The target is acyl carrier protein from an Omnitrophica bacterium.

Target sequence: MGTKEEVVSLICEVFDVKEDEVNMDVSLYDSLGVDSTEMVELRVAINKKLGINLSQGEISNRHTPNQIIEIVEKKKSS

Starting nanobody, numbered sequentially along the chain: DVQLVESGGGLVQAGGSLGLSCAASGTLGKVISVGWYRQAPGKQREMVATSVSRSILTYADSAKGRFTISRDNAKNTVYLQMNSLKPEDTAVYYCNYLTADEYLELTNYWGQGTQVTVSS

Modelled complex:
């Protein structure tokens, strides 16, 4: 499973939405109404599921899913 | 103040089962994740199973298919059911709560640990 598929799956599970509700190019705040507490849940889910260590603020609800995928990919390569 | 107390450890024959529990008391912030970790002599503490939100479960490869994490929110208790135990599962098992405060800062709480010993 690639990073895109993993991140989208976690977005769907954490926010309880379906894939067709995820707009890859609109921020999570603008598309799904995701708040900062929900982003903490996503960050922790990503870290535990993918075995990486995103710090507070590295992702936010102002990021799009595509931006989050890019951030995660860079973290995996570090 | 938060306290975590693990129980259910002990000595068991290979192939056997044990159920661990971890009761949390005190004022917890928002619980982000719960989990079980273990540490064998001379090794680093490693993840065994975690739960983020209600549905995101992660298991170590060594635990997958044999161990099940669950929780009872009314009792503030998290469980680990361990089946088909092997001598390599011998370790001190620690429960973990990860919580967020009103400023979204994360805190890990750890229990004292419970010994699990699996004999051949």
């Amino acid at each position: 499973m690639g990073t895109k598929e993993e991140v989208v799956s976690l977005i769907c599970e954490v926010f309880d939405v379906k894939e067709d509700e995820v707009n890859m190019d609109v921020s999570l705040y603008d598309s799904l109404g995701v708040d900062s507490t929900e982003m903490v849940e996503l960050r922790v889910a990503i870290n535990k599921k993918l075995g990486i260590n995103l710090s507070q603020g590295e992702i936010s609800n102002r990021h799009t899913p595509n931006q989050i995928i890019e951030i995660v990919e860079k973290k995996k390569s570090s | 103040d938060v306290q975590l107390v693990e129980s259910g450890g002990g000595l068991v024959q290979a192939g056997g089962s044990l159920g661990l529990s971890c009761a949390a008391s005190g004022t917890l912030g928002k619980v982000i994740s719960v989990g079980w970790y273990r540490q064998a002599p001379g090794k680093q503490r490693e993840m065994v199973a975690t739960s983020v939100s209600r549905s995101i479960l992660t298991y170590a490869d060594s635990a997958k298919g044999r161990f099940t994490i669950s929780r009872d929110n009314a009792k503030n208790t998290v469980y680990l059911q361990m089946n088909s135990l092997k001598p390599e599962d011998t370790a001190v098992y620690y429960c973990n709560y990860l919580t967020a405060d009103e400023y979204l800062e994360l805190t890990n709480y750890w229990g004292q640990g419970t010994q699990v010993t699996v004999s051949s």

All structures and outcomes here are computed predictions, untested by experiment.

Q: The binder's framework residue T50 rests against target K48. Should I expect T50L to boost binding?

A: Yes, a boost is predicted, and this design becomes the running best. L50 still meets K48, and binder V52 gains contact with target V44. Leucine probably suits the hydrocarbon stem of the lysine better than the shorter, polar threonine does.

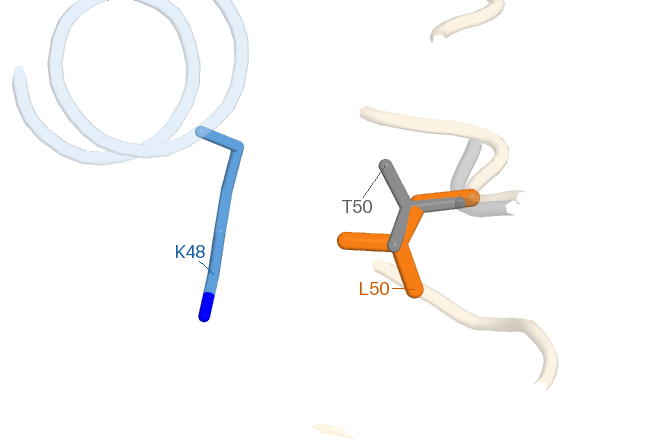
T50L beside target K48, with the old side chain gray, the new one orange and target residues blue. Only one of the repeated predictions is pictured each time, with dashes for its possible hydrogen bonds; the text counts only contacts that most of the models share.

Q: In the binder's CDR3, L104 lies against target S36, T37 and V40. Does L104Y improve binding?

A: No, it makes predicted binding worse, so leucine stays. Tyrosine meets the same residues, and the contacts do not explain the decline.

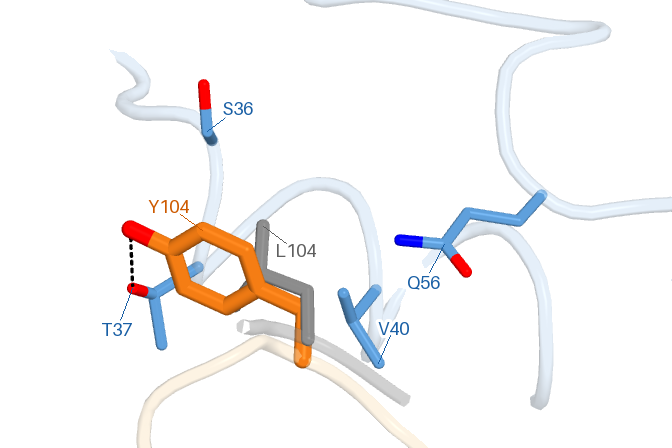
L104Y with target S36, T37, V40 and Q56.

Q: Binder V52 in CDR2 sits against target V44, A45 and K48, while Y103 in CDR3 grazes target Q56. Is the V52N/Y103R variant predicted to bind more strongly?

A: No, it is predicted to bind far more weakly and is dropped. It cannot be placed reliably on the target. Burying a polar asparagine against a largely nonpolar patch may be costly, but the arginine could also contribute.

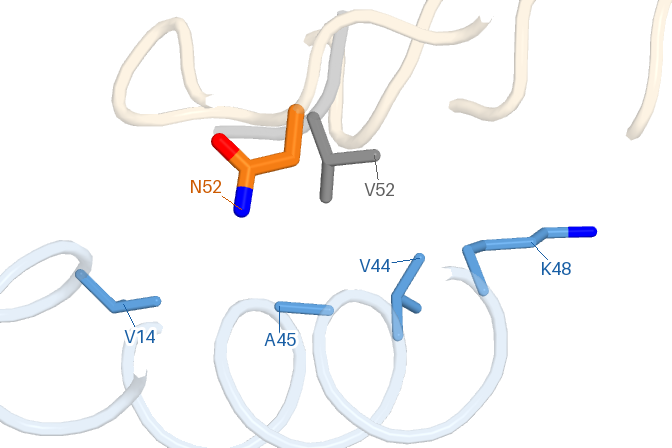
V52N laid onto the earlier design's pose, with target V14, V44, A45 and K48.

Q: Binder R54 in CDR2 only brushes target D16. Would you expect R54K to loosen the binder's hold?

A: No, the modelled hold is about the same, and arginine stays. Lysine keeps the positive charge but makes no lasting target contact. There was probably little to lose from so light a touch.

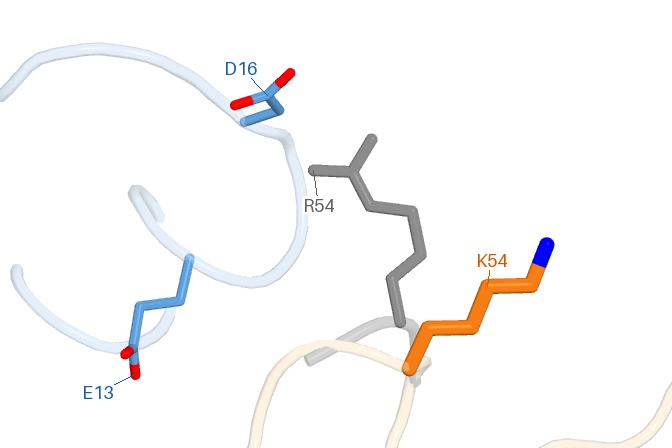
R54K with target E13 and D16.

Q: Binder T58 in CDR2 lightly touches target K48 and K49. Compared with the running best, does the T58E version have improved binding?

A: No, predicted binding has declined, so threonine stays. Glutamate forms a salt bridge with K49, but binder Y37 loses its hydrogen bond to K48, binder V52 loses contact with K48, and binder L57 loses its backbone hydrogen bond to K49. The new charge pair seems to cost more than it returns.

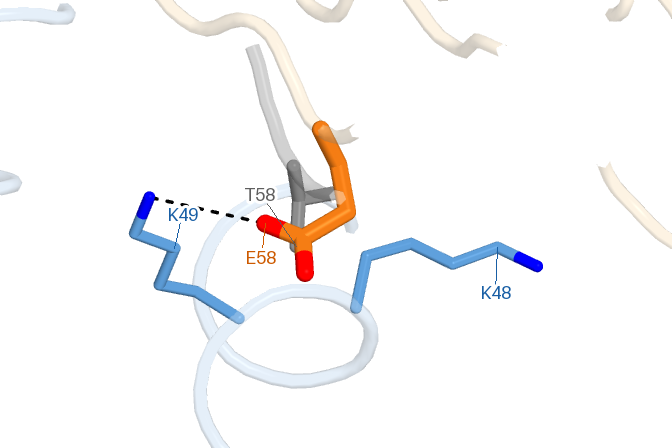
T58E with target K48 and K49.

Q: Binder L50 leans on target K48, while S55 in CDR2 has no stable target contact. Should I expect L50T/S55D to boost binding?

A: No, expect little change; neither substitution is kept. T50 only skims K48, and D55 finds no steady partner. Binder I56 trades contact with target L10 for target A45. Since leucine earlier beat threonine at 50, aspartate may be offsetting the reversal, though it is not tested alone.

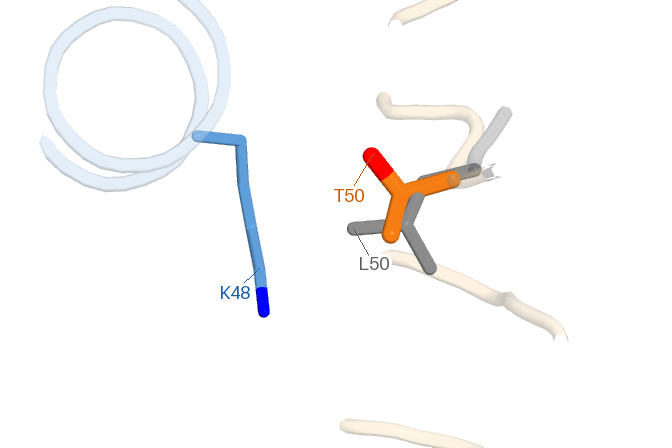
L50T beside target K48.

Q: Binder L106 in CDR3 makes only glancing contact with target V40, R43 and V44. Does L106A improve binding?

A: No, it makes predicted binding far worse, and leucine stays. No dependable bound arrangement emerges. Such light contacts hardly explain the loss; the leucine may support the shape of CDR3 or shield the interface from water.

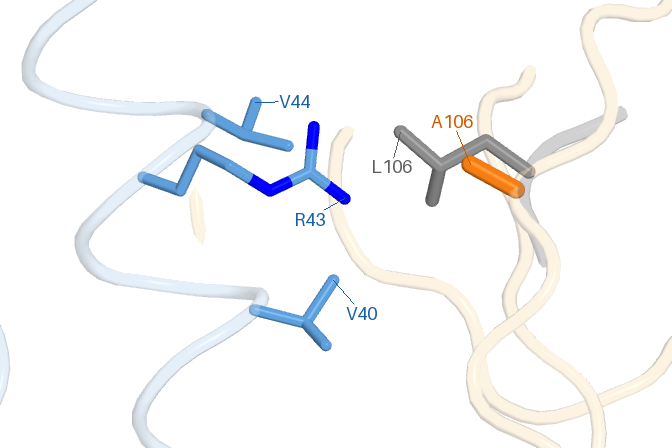
L106A with target V40, R43 and V44.

Q: Binder L104 covers target S36, T37 and V40. Is the L104F variant predicted to bind more strongly?

A: No, it is predicted to bind more weakly and is set aside. Phenylalanine keeps the same neighbours. Since tyrosine also falls short, the likely trouble is the flat, bulky ring they share rather than tyrosine's hydroxyl.

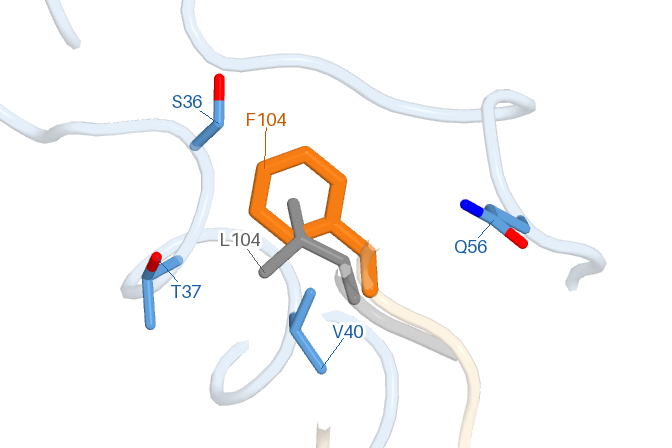
L104F with target S36, T37, V40 and Q56.

Q: Binder S53 in CDR2 forms a hydrogen bond with target E41. Would you expect S53H to loosen the hold?

A: Yes, the modelled hold loosens, so serine stays. Histidine still bonds to E41, lies against target V14 and hydrogen-bonds to its backbone, while binder S55 gains a hydrogen bond to target E13. These gains do not explain the decline; perhaps the larger side chain strains the loop.

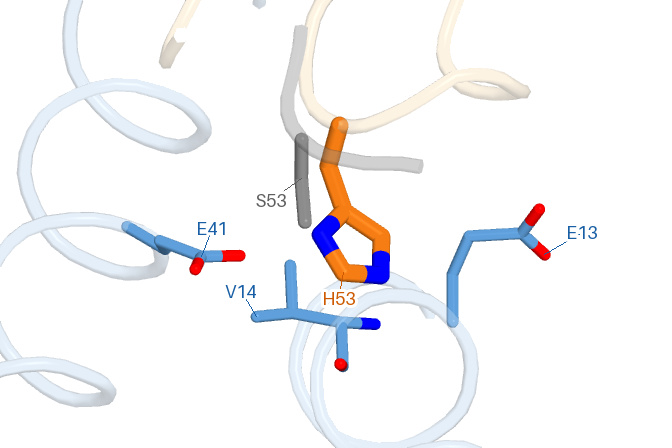
S53H with target E13, V14 and E41.

Q: Binder I56 in CDR2 contacts target L10 and E13, and binder L104 contacts target S36, T37 and V40. Compared with the running best, does I56N/L104K have improved binding?

A: No, predicted binding has declined sharply, and both substitutions are discarded. The binder has no convincing placement. Putting polar or charged groups at both hydrophobic contacts probably removes useful packing, but their separate effects are unknown.

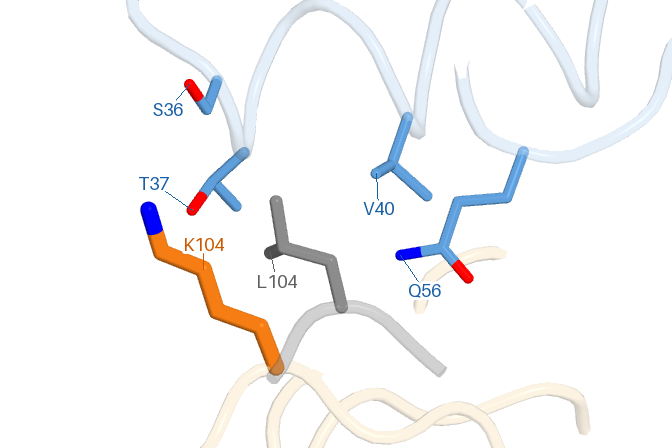
L104K laid onto the earlier design's pose, with target S36, T37, V40 and Q56.

Q: Binder I56 rests on target L10 and E13. Should I expect I56L to boost binding?

A: No, expect about the same binding; isoleucine stays. Leucine keeps both contacts and reaches target A45, but binder V52 loses contact with target V44 and K48, and binder L57 loses its backbone bond to target K49. The gains and losses may roughly cancel.

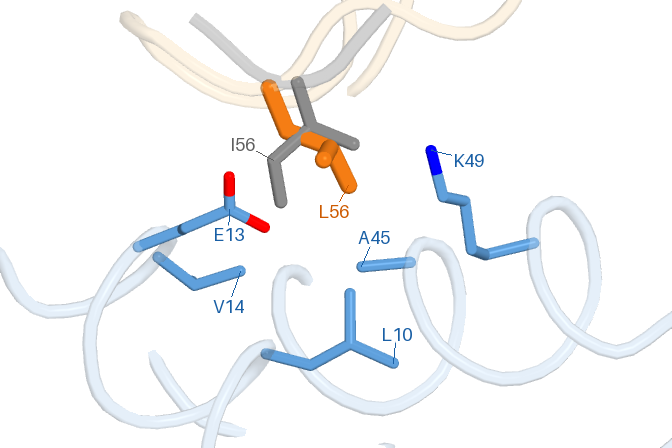
I56L with target L10, E13, V14, A45 and K49.

Q: Binder L57 in CDR2 hydrogen-bonds through its backbone to target K49, and E105 in CDR3 grazes target Q56. Does L57Q/E105S improve binding?

A: No, it makes predicted binding worse, and neither is kept. Both interactions survive, although binder I56 loses contact with target L10. The contacts offer no clear explanation, and neither substitution can be singled out.

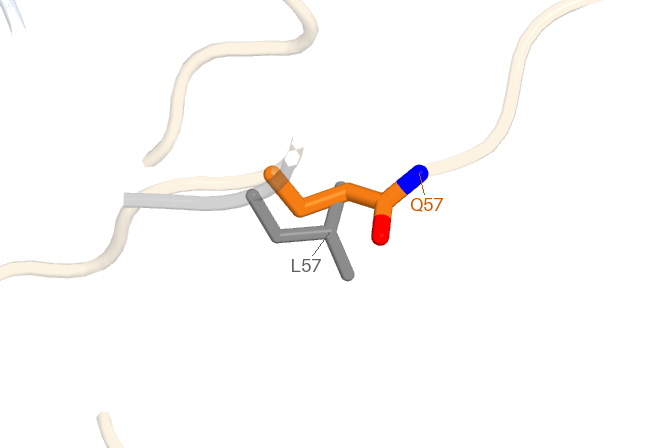
L57Q, with no target residue close enough to be drawn.

Q: Binder S53 has its hydrogen bond to target E41. Is the S53L variant predicted to bind more strongly?

A: No, it is predicted to bind more weakly, and serine remains. Leucine gives up that bond and settles against target E13, V14 and A45. Binder R54 gains a hydrogen bond to the backbone of E13, and binder S55 also bonds to E13. As with histidine, added contacts bring no benefit, suggesting that this position prefers a small residue.

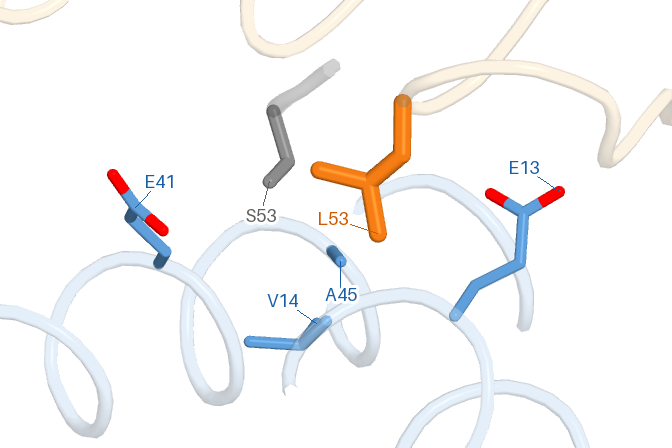
S53L with target E13, V14, E41 and A45.

Q: Binder V52 meets target V44, A45 and K48, while binder S55 has no regular partner. Would you expect V52L/S55E to loosen the hold?

A: No, the modelled hold tightens, and this becomes the running best. L52 lies against A45 and K48, while E55 makes no steady contact. Binder R54 gains a hydrogen bond to the backbone of target V14, binder S53 loses its bond to target E41, and binder I56 leaves target L10. Leucine may fill the space beside the helix better, but the credit cannot be divided between the substitutions.

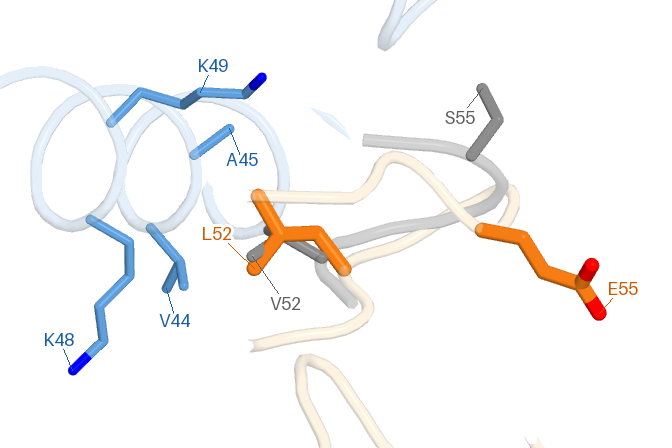
V52L/S55E with target V44, A45, K48 and K49.

Q: Binder A100 in CDR3 has no consistent contact with the target. Compared with the running best, does A100M have improved binding?

A: Yes, predicted binding has improved, and A100M joins the running best. Methionine reaches target T37 and V40. Its long, flexible, nonpolar side chain probably covers surface that alanine leaves open.

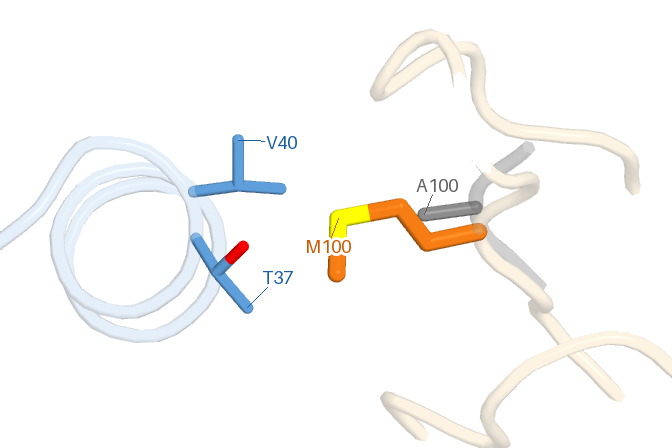
A100M with target T37 and V40.

Q: Binder L52 sits against target A45 and K48, and binder L104 now rests on target S36. Should I expect L52F/L104N to boost binding?

A: No, expect a steep decline; both leucines stay. No reliable complex is predicted. The ring may crowd position 52, and asparagine may remove nonpolar packing at 104, but this design cannot separate the two.

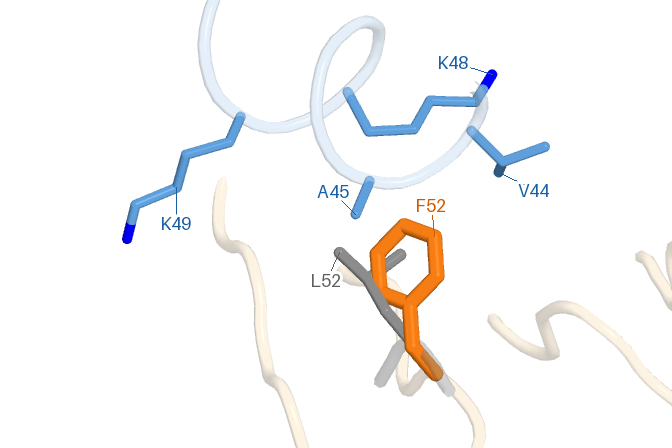
L52F with target V44, A45, K48 and K49.

Q: Binder T58 now lies against target K49. Does T58D improve binding?

A: No, it makes predicted binding far worse and is dropped. Aspartate touches K49 without forming a salt bridge. Binder L106 gains contact with target V44, and binder S53 loses contact with target E41. These shifts hardly account for so large a loss. With glutamate also unfavorable, an acid here may pay too much for shedding water, despite the nearby lysines.

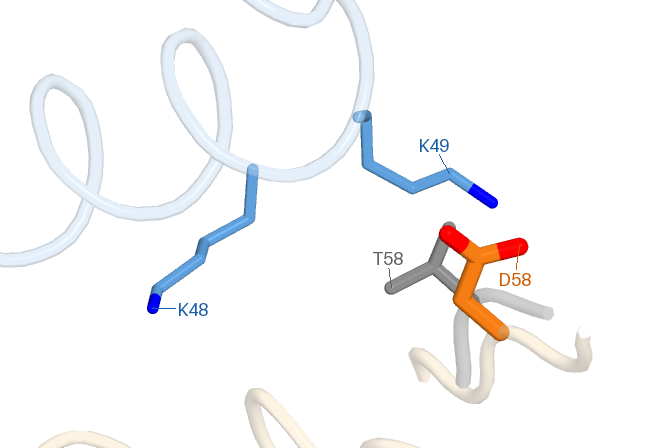
T58D with target K48 and K49.

Q: Binder L52 contacts target A45 and K48. Is the L52W variant predicted to bind more strongly?

A: No, it is predicted to bind far more weakly and is not kept. Its position on the target is too uncertain to assign contacts. Tryptophan is probably too large for the space against the helix.

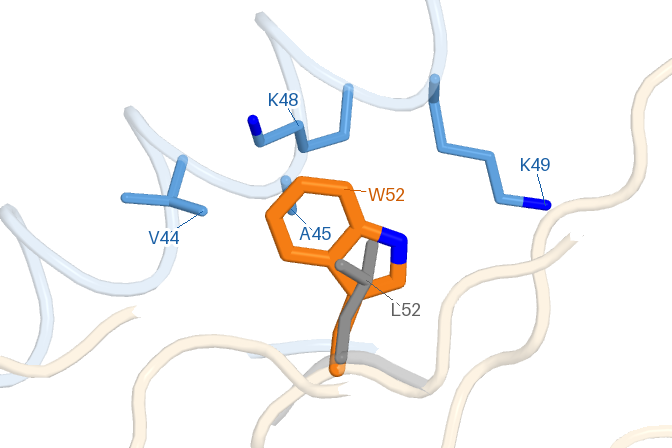
L52W laid onto the earlier design's pose, with target V44, A45, K48 and K49.

Q: With binder L52 still against target A45 and K48, would you expect L52Y to loosen the hold?

A: Yes, the modelled hold loosens greatly, so leucine stays. Tyrosine meets target V44, A45 and K48, but binder S53 and L104 lose contact with target E41 and S36, respectively, and binder L57 loses its backbone bond to target K49. Such scattered losses suggest that the ring disturbs the seating of the whole binder.

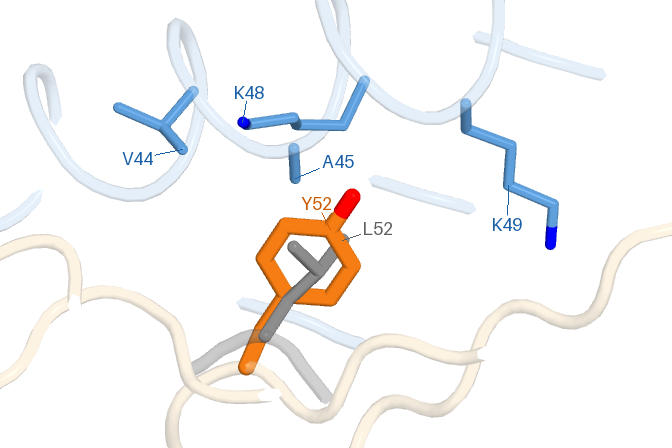
L52Y with target V44, A45, K48 and K49.

The best design overall carries T50L/V52L/S55E/A100M. It is predicted to bind far better than the starting nanobody, with a confidently modelled interface.

Final sequence: DVQLVESGGGLVQAGGSLGLSCAASGTLGKVISVGWYRQAPGKQREMVALSLSREILTYADSAKGRFTISRDNAKNTVYLQMNSLKPEDTAVYYCNYLTMDEYLELTNYWGQGTQVTVSS

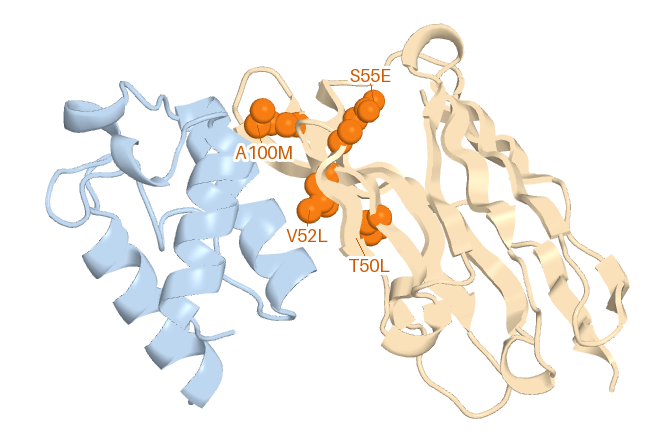
The whole final complex, with the target pale blue, the binder pale orange and side chains that differ from the start as orange spheres.

The predictions favor nonpolar, nonaromatic side chains along the target helix from S36 to K49. On the binder, that means leucine at 50 and 52 against target K48 and A45, methionine at 100 over target T37 and V40, and leucine at 104 and 106 beside target S36 and V40. Binder I32 and L98 cover target V44, though neither is varied. Near target E13, binder position 56 accepts isoleucine or leucine, while 53 does best as a small serine.

Polar links surround this packing: salt bridges from binder K30 and R54 to target E41 and D16, and hydrogen bonds from binder Y37 and the L57 backbone to target K48 and K49. Their individual worth is not established.

The predictions argue against aromatic rings at binder positions 52 and 104, bulk at 53, acids at 58 and trimming 106 to alanine. Polar replacements at 52, 56 and 104 also look risky, although they appear only in paired substitutions.